Mutations in a nanobody against small, acid-soluble spore protein I

The surface that the nanobody covers on small, acid-soluble spore protein I, from Bacilli, is mostly helical, with nonpolar side chains alongside polar and charged ones. All structures and binding effects described here come from computation, and none has been observed experimentally.

The target sequence is: MNFQIRQAITSNVQGDSAAEFRDTVEDAIERGDEHLLPGLGVFLEKWWNTSSPDEQQQFTEKLSKAFQN

The starting nanobody is: EVQLVESGGGVVQPGGSLRLSCAASGFTISRYNMYWYRQAAGIERELIASITRGGTINYVDSVKGRFTISRDNSENTMYLQMNSLRAEDTGLYYCAKGNPLLIDGDPELIKRFNVWGQGTLVTVSS

The two are predicted to dock like this:
Amino acid sequence: MNFQIRQAITSNVQGDSAAEFRDTVEDAIERGDEHLLPGLGVFLEKWWNTSSPDEQQQFTEKLSKAFQN
Amino acid sequence: EVQLVESGGGVVQPGGSLRLSCAASGFTISRYNMYWYRQAAGIERELIASITRGGTINYVDSVKGRFTISRDNSENTMYLQMNSLRAEDTGLYYCAKGNPLLIDGDPELIKRFNVWGQGTLVTVSS
């Protein structure tokens, strides 16, 4: 089986609404299981590649702050 | 919020039929892998039928030919038609939504990451 994380996750969420994405992310965080982390990585990559430089900068500033405490 | 509500359970004689419903809210049922499980007293929930987002349907041997899984996208509802019911079909029947972040087909991982309904009781009385 040719296992590719990007392709699998993209197929699984094709057409999902914002509410469905929120539920998916919140459920993964609540479960806290590392099996779900690669898929969240695909979400971040997609968001990054479709966001403006200003949005990207705001996100990285929030991450820097979140990991200081 | 993702919610699944099963209904249609009841008491039926051997050889009878029941149709279970799984009404979904908070997501579009046809875009996810969906499952039916059952739990007899004293044992773990067992998978009995599945339908993938691509429409592939699978059954365990014990129900094959007797049970039919389907879905109605206009009502956002999955069904389990149960025919030729037997005493051993007695149990609590659950529908479940697969986790889109899980890409491993291991049955135990799938079961672990499902979102579950509350279950509907089916009793086949002899």

Numbering runs sequentially along each chain, with no antibody scheme. Mutations are always in the binder, and target residues are identified as such. Each mutant is made from the best design so far, the incumbent, and compared with it.

R53K, in CDR2, is expected to reduce affinity. Arg53 hydrogen-bonds to the target backbone at Ser11, Asn12 and Gln14 and rests against target Asn12. Lysine loses that packing and the bond to target Gln14, probably because its amine spans less backbone than a guanidinium group.

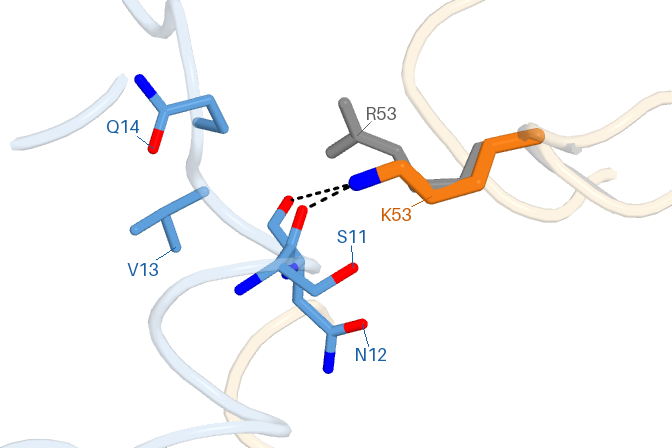
R53K is shown with the old side chain in gray, the new one in orange, and target Ser11 to Gln14 in blue. Dashes in these pictures mark polar contacts in a single prediction; the discussion ignores those that don't recur across predictions.

Y32R in CDR1 with L101N in CDR3 gives a far poorer predicted binder. In the incumbent, Tyr32 hydrogen-bonds to target Asp16, and Leu101 nestles among target Thr24, Leu36, Gly39, Leu40 and Phe43. The mutant cannot be placed reliably. An amide seems ill-suited to that largely nonpolar pocket, but either mutation could be responsible.

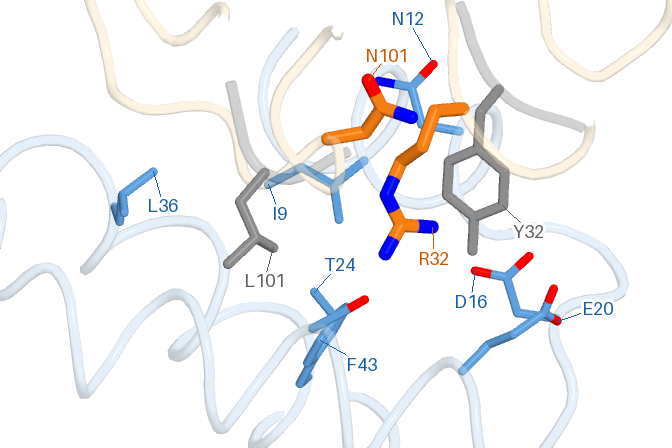
L101N and Y32R appear with target Asp16, Thr24, Leu36 and Phe43.

R31H in CDR1 with V115I in CDR3 is expected to enhance affinity, and both are carried forward. His31 replaces arginine's salt bridges to target Asp16 and Glu20 with hydrogen bonds and releases target Gly15. Meanwhile Arg53 gains a salt bridge to target Asp16 and loses its bond to target Ser11. Position 115 only grazes the target before and after, so histidine is the likelier contributor, though it is not tested alone.

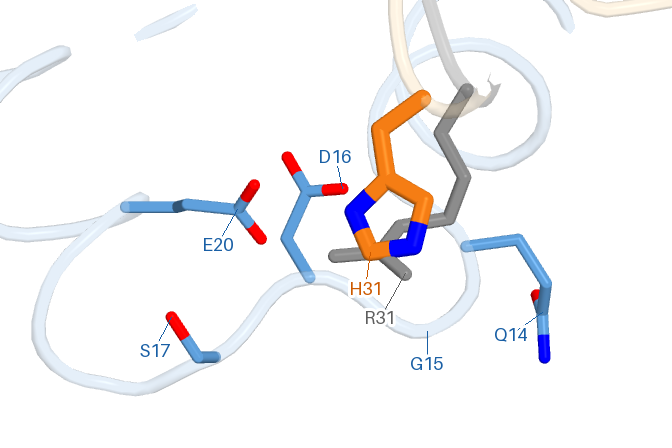
R31H is drawn beside target Gly15, Asp16 and Glu20.

The CDR3 pair L101V and I103T is expected to reduce affinity greatly, and no dependable binding mode emerges. Ile103 ordinarily lies against target Phe3, Ile5, Ala8 and Ile9. Threonine would bring a hydroxyl to that oily patch, while valine would reach less deeply into the pocket that Leu101 fills.

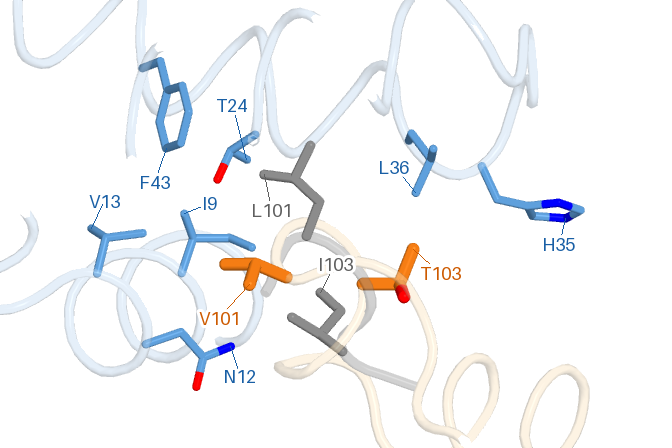
L101V and I103T are shown with target Ile9, Thr24, Leu36 and Phe43.

With R112N and N114Y, further along CDR3, the nanobody is a much poorer predicted binder. Both original residues use their backbones to hydrogen-bond with target Arg31, and Arg112 forms a salt bridge with target Asp33. The mutant's placement is too uncertain for contacts to explain the loss.

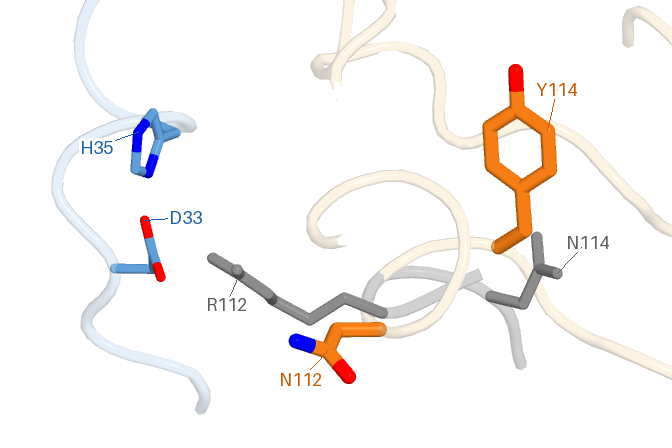
R112N and N114Y appear with target Asp33 and His35.

L101N alone is expected to reduce affinity sharply and leaves no credible model of the complex. Asparagine is close to leucine in size, so the likely cost is burying a polar amide among target Leu36, Leu40 and Phe43. This mutation could thus account for the earlier result with Y32R.

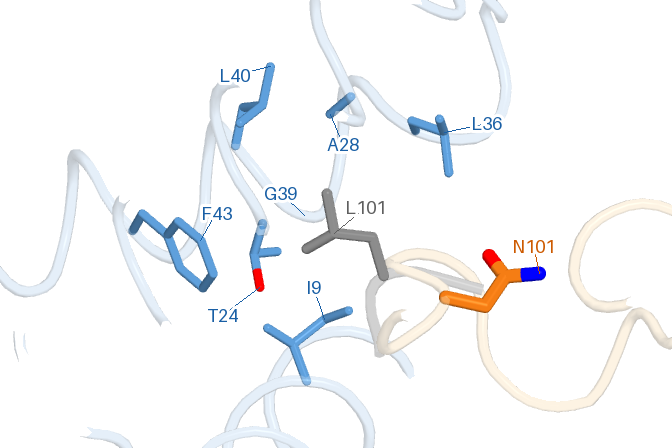
L101N is drawn among target Thr24, Leu36, Gly39, Leu40 and Phe43.

Combining L101F with its neighbour L102Q yields a poorer predicted binder. Phe101 keeps leucine's contacts and adds target Ile9 and Ala28, while position 102 stays peripheral. Other contacts form, including a salt bridge from Lys97 to target Asp23, but Phe113 no longer rests on target Asp33, His35 and Leu36. The larger ring may fit only by shifting the rest of CDR3, although glutamine could also contribute.

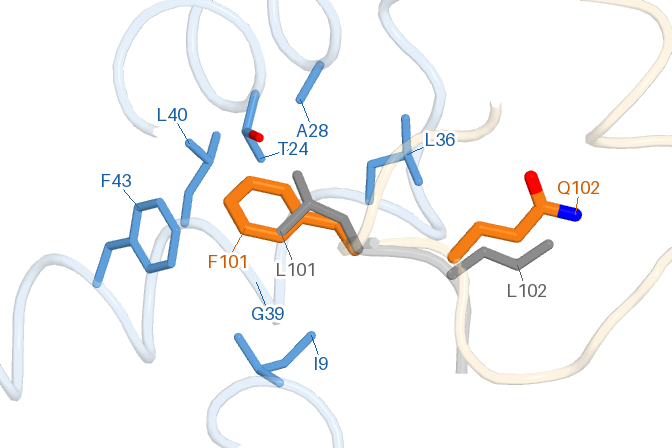
L101F and L102Q are shown with target Ile9, Ala28, Leu36 and Phe43.

N99W and I115Y, both in CDR3, are expected to reduce affinity severely. Asn99 hydrogen-bonds to target Asp27, which Ile115 also brushes. The mutant has no trustworthy pose, so crowding by the new aromatic rings is only a conjecture.

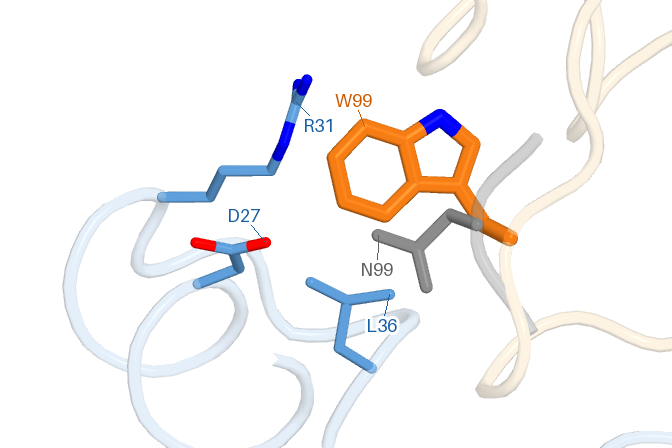
N99W appears beside target Asp27, Arg31 and Leu36.

The mutant carrying Y32F and, in CDR3, L109F is a far poorer predicted binder, with no well-defined orientation on the target. Phe32 lacks the hydroxyl that bonds to target Asp16, and Phe109 adds bulk where leucine meets target His35. Either change could matter.

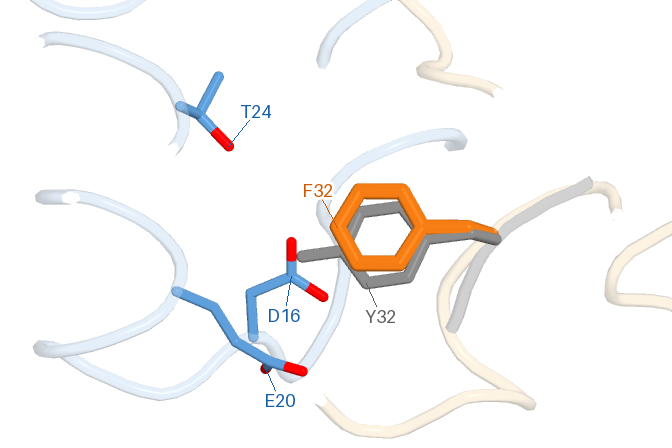
Y32F is overlaid on the incumbent's pose, with target Asp16, Glu20 and Thr24.

R112E together with F113N makes a better predicted binder, which becomes the incumbent. Both positions keep their backbone bonds to target Arg31. Asn113 gives up phenylalanine's contact with target His35 but hydrogen-bonds to target Asp33, and Asn99 and Leu102 now settle against target Leu36. These gains presumably outweigh the apparent cost at Glu112, which exchanges a salt bridge with target Asp33 for a close approach of like charges. Neither mutation can be credited separately.

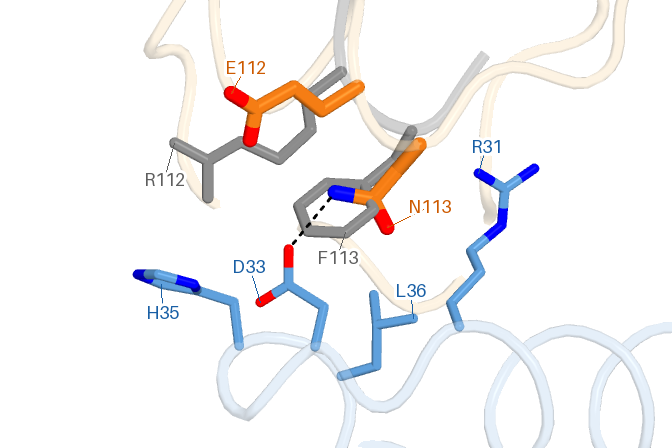
F113N and R112E are drawn with target Arg31, Asp33, His35 and Leu36.

H31K with I115Y is expected to reduce affinity greatly, and the complex cannot be modelled with confidence. Lysine suits the charge of target Asp16 and Glu20 but may not reproduce histidine's hydrogen-bond geometry. Tyr115, at the rim, now features in two heavy losses, though never alone.

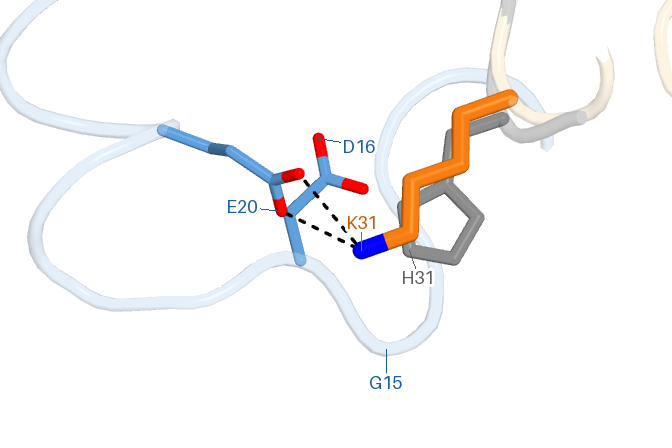
H31K is shown near target Gly15, Asp16 and Glu20.

The single mutation N99V produces a far poorer predicted binder. Valine cannot replace asparagine's hydrogen bond to target Asp27 and merely skims target Leu36, against which Asn113 also stops packing. The small amide appears both to engage the target and to help seat the loop.

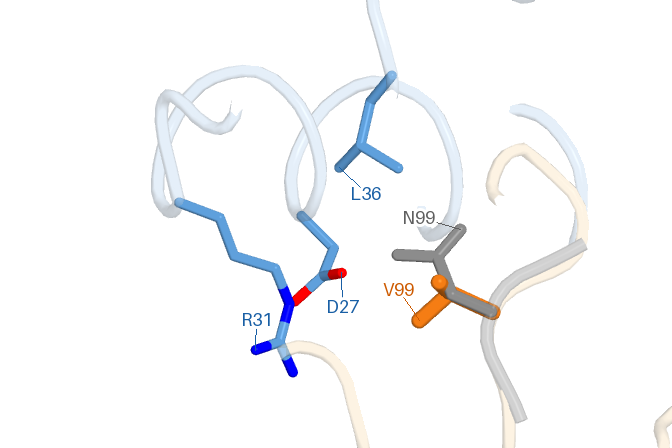
N99V appears with target Asp27, Arg31 and Leu36.

L101W is expected to reduce affinity steeply, and no convincing pose is found. Tryptophan is largely hydrophobic, so its size and shape are the probable obstacles in the pocket between target Thr24 and Phe43.

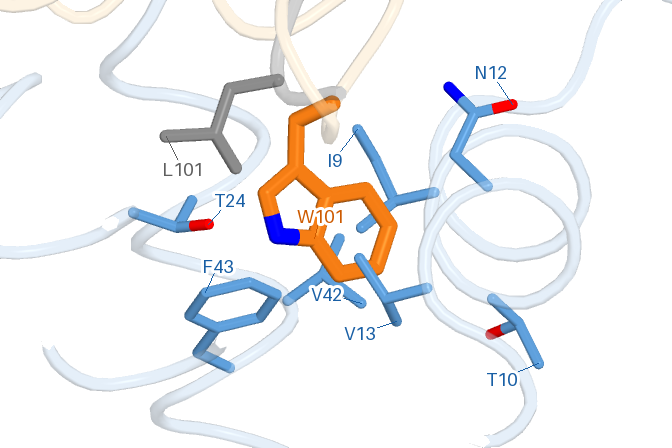
L101W is superimposed on the incumbent's pose, with target Ile9, Val13, Thr24 and Phe43.

Y32R by itself is expected to enhance affinity and is retained. Tyrosine's hydrogen bond to target Asp16 and contact with target Glu20 give way to a salt bridge with that aspartate and a hydrogen bond to the backbone of target Asn12. A long, positively charged donor seems well matched to this acidic region. Its earlier pairing with L101N probably hid the benefit, although the background has also changed.

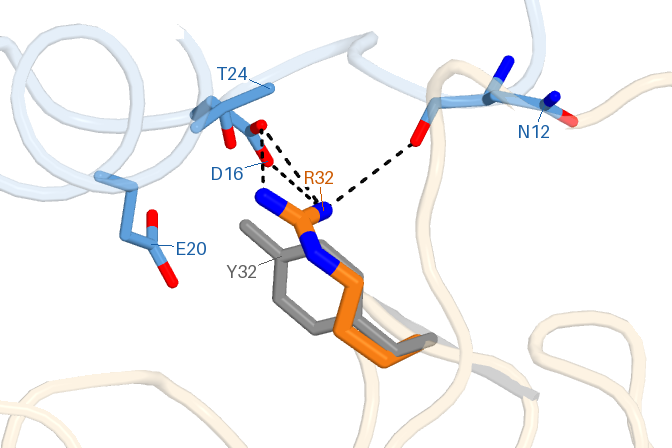
Y32R is drawn with target Asn12, Asp16, Glu20 and Thr24.

N99Y plus N114D is a much poorer predicted binder. Locally the contacts look good: Tyr99 keeps the bond to target Asp27 and adds one to the backbone of target Ala28, while Asp114 trades a backbone bond for a salt bridge with target Arg31. However, framework Val2 leaves target Asp23, and Phe27 and Thr28 of CDR1 leave target Glu20, suggesting that the local gains displace another part of the nanobody.

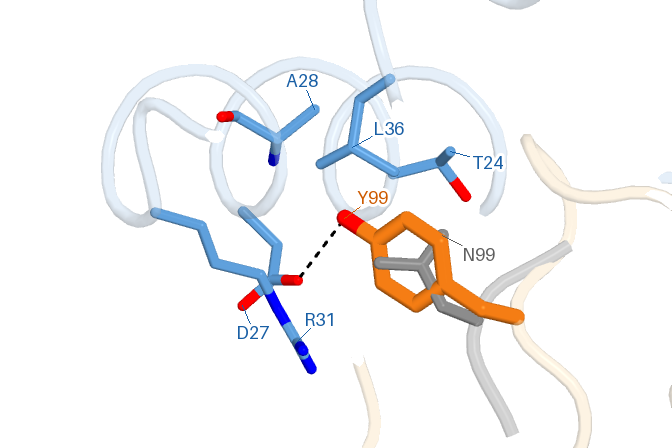
N99Y is shown among target Asp27, Ala28, Arg31 and Leu36.

Introducing H31E and R53S is expected to reduce affinity greatly. Glu31 puts a negative charge beside target Asp16 and Glu20, where histidine made hydrogen bonds. Ser53 has no lasting contact, probably being too short to reach the target backbone at Asn12 and Gln14. Repulsion and lost bonding may both contribute.

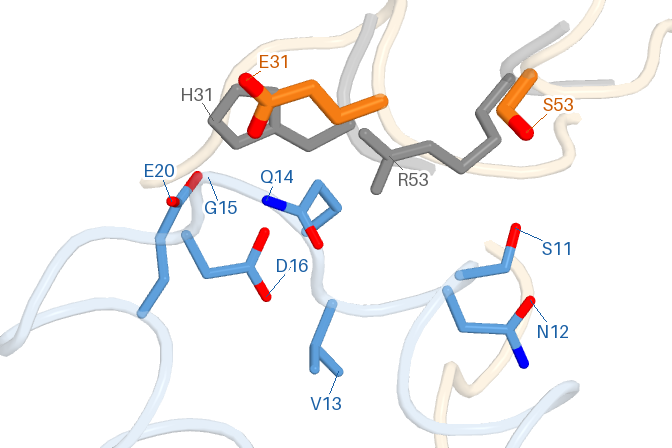
H31E and R53S appear with target Asn12, Gln14, Asp16 and Glu20.

G26A in CDR1 with P100L in CDR3 gives a far poorer predicted binder. Position 26 remains marginal, and Leu100 keeps proline's contacts while also leaning on target Asn12 and Val13. Yet Val2 parts from target Asp23, and target Glu20 loses its packing with Phe27 and its bond to His31. Replacing flexible glycine or rigid proline may reshape the loops.

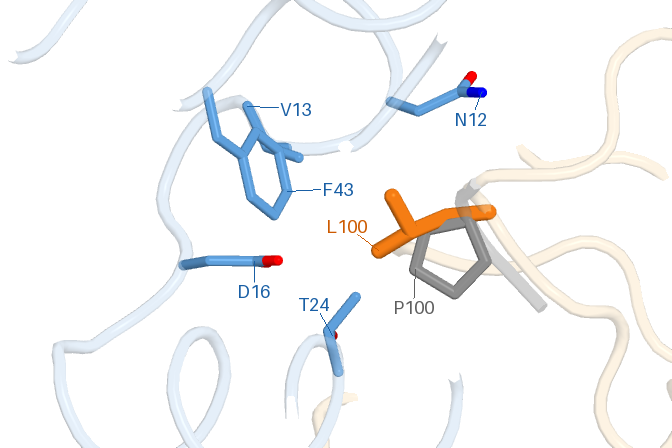
P100L is drawn beside target Asn12, Val13 and Thr24.

The best design overall carries R31H, Y32R, R112E, F113N and V115I. It is a far better predicted binder than the starting nanobody, and its interface is modelled with confidence.

Its sequence is: EVQLVESGGGVVQPGGSLRLSCAASGFTISHRNMYWYRQAAGIERELIASITRGGTINYVDSVKGRFTISRDNSENTMYLQMNSLRAEDTGLYYCAKGNPLLIDGDPELIKENNIWGQGTLVTVSS

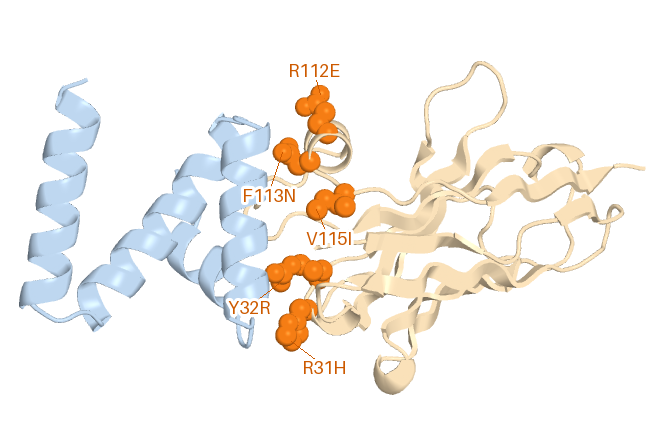
The whole final complex shows the target in pale blue, the binder in pale orange and the mutated side chains as orange spheres.

Against this target, the predictions favor a nonpolar CDR3 core, with leucine at 101 in the pocket lined by target Leu36, Leu40 and Phe43, and probably isoleucine at 103 on the target's N-terminal patch. Around this core they favor hydrogen-bond donors: Arg32 at target Asp16, Arg53 along the target backbone and a compact Asn99 at target Asp27. His31, facing target Asp16 and Glu20, and Asn113, facing target Asp33, are supported only alongside their partner mutations, while the backbone of positions 112 to 114 holds target Arg31.

The predictions disfavor polar or oversized residues at 101, valine at 99 and lysine at 53. Paired mutations also caution against aromatics at 99 or 115 and an acidic residue at binder position 31. Added local contacts are not expected to help when they loosen the interface elsewhere.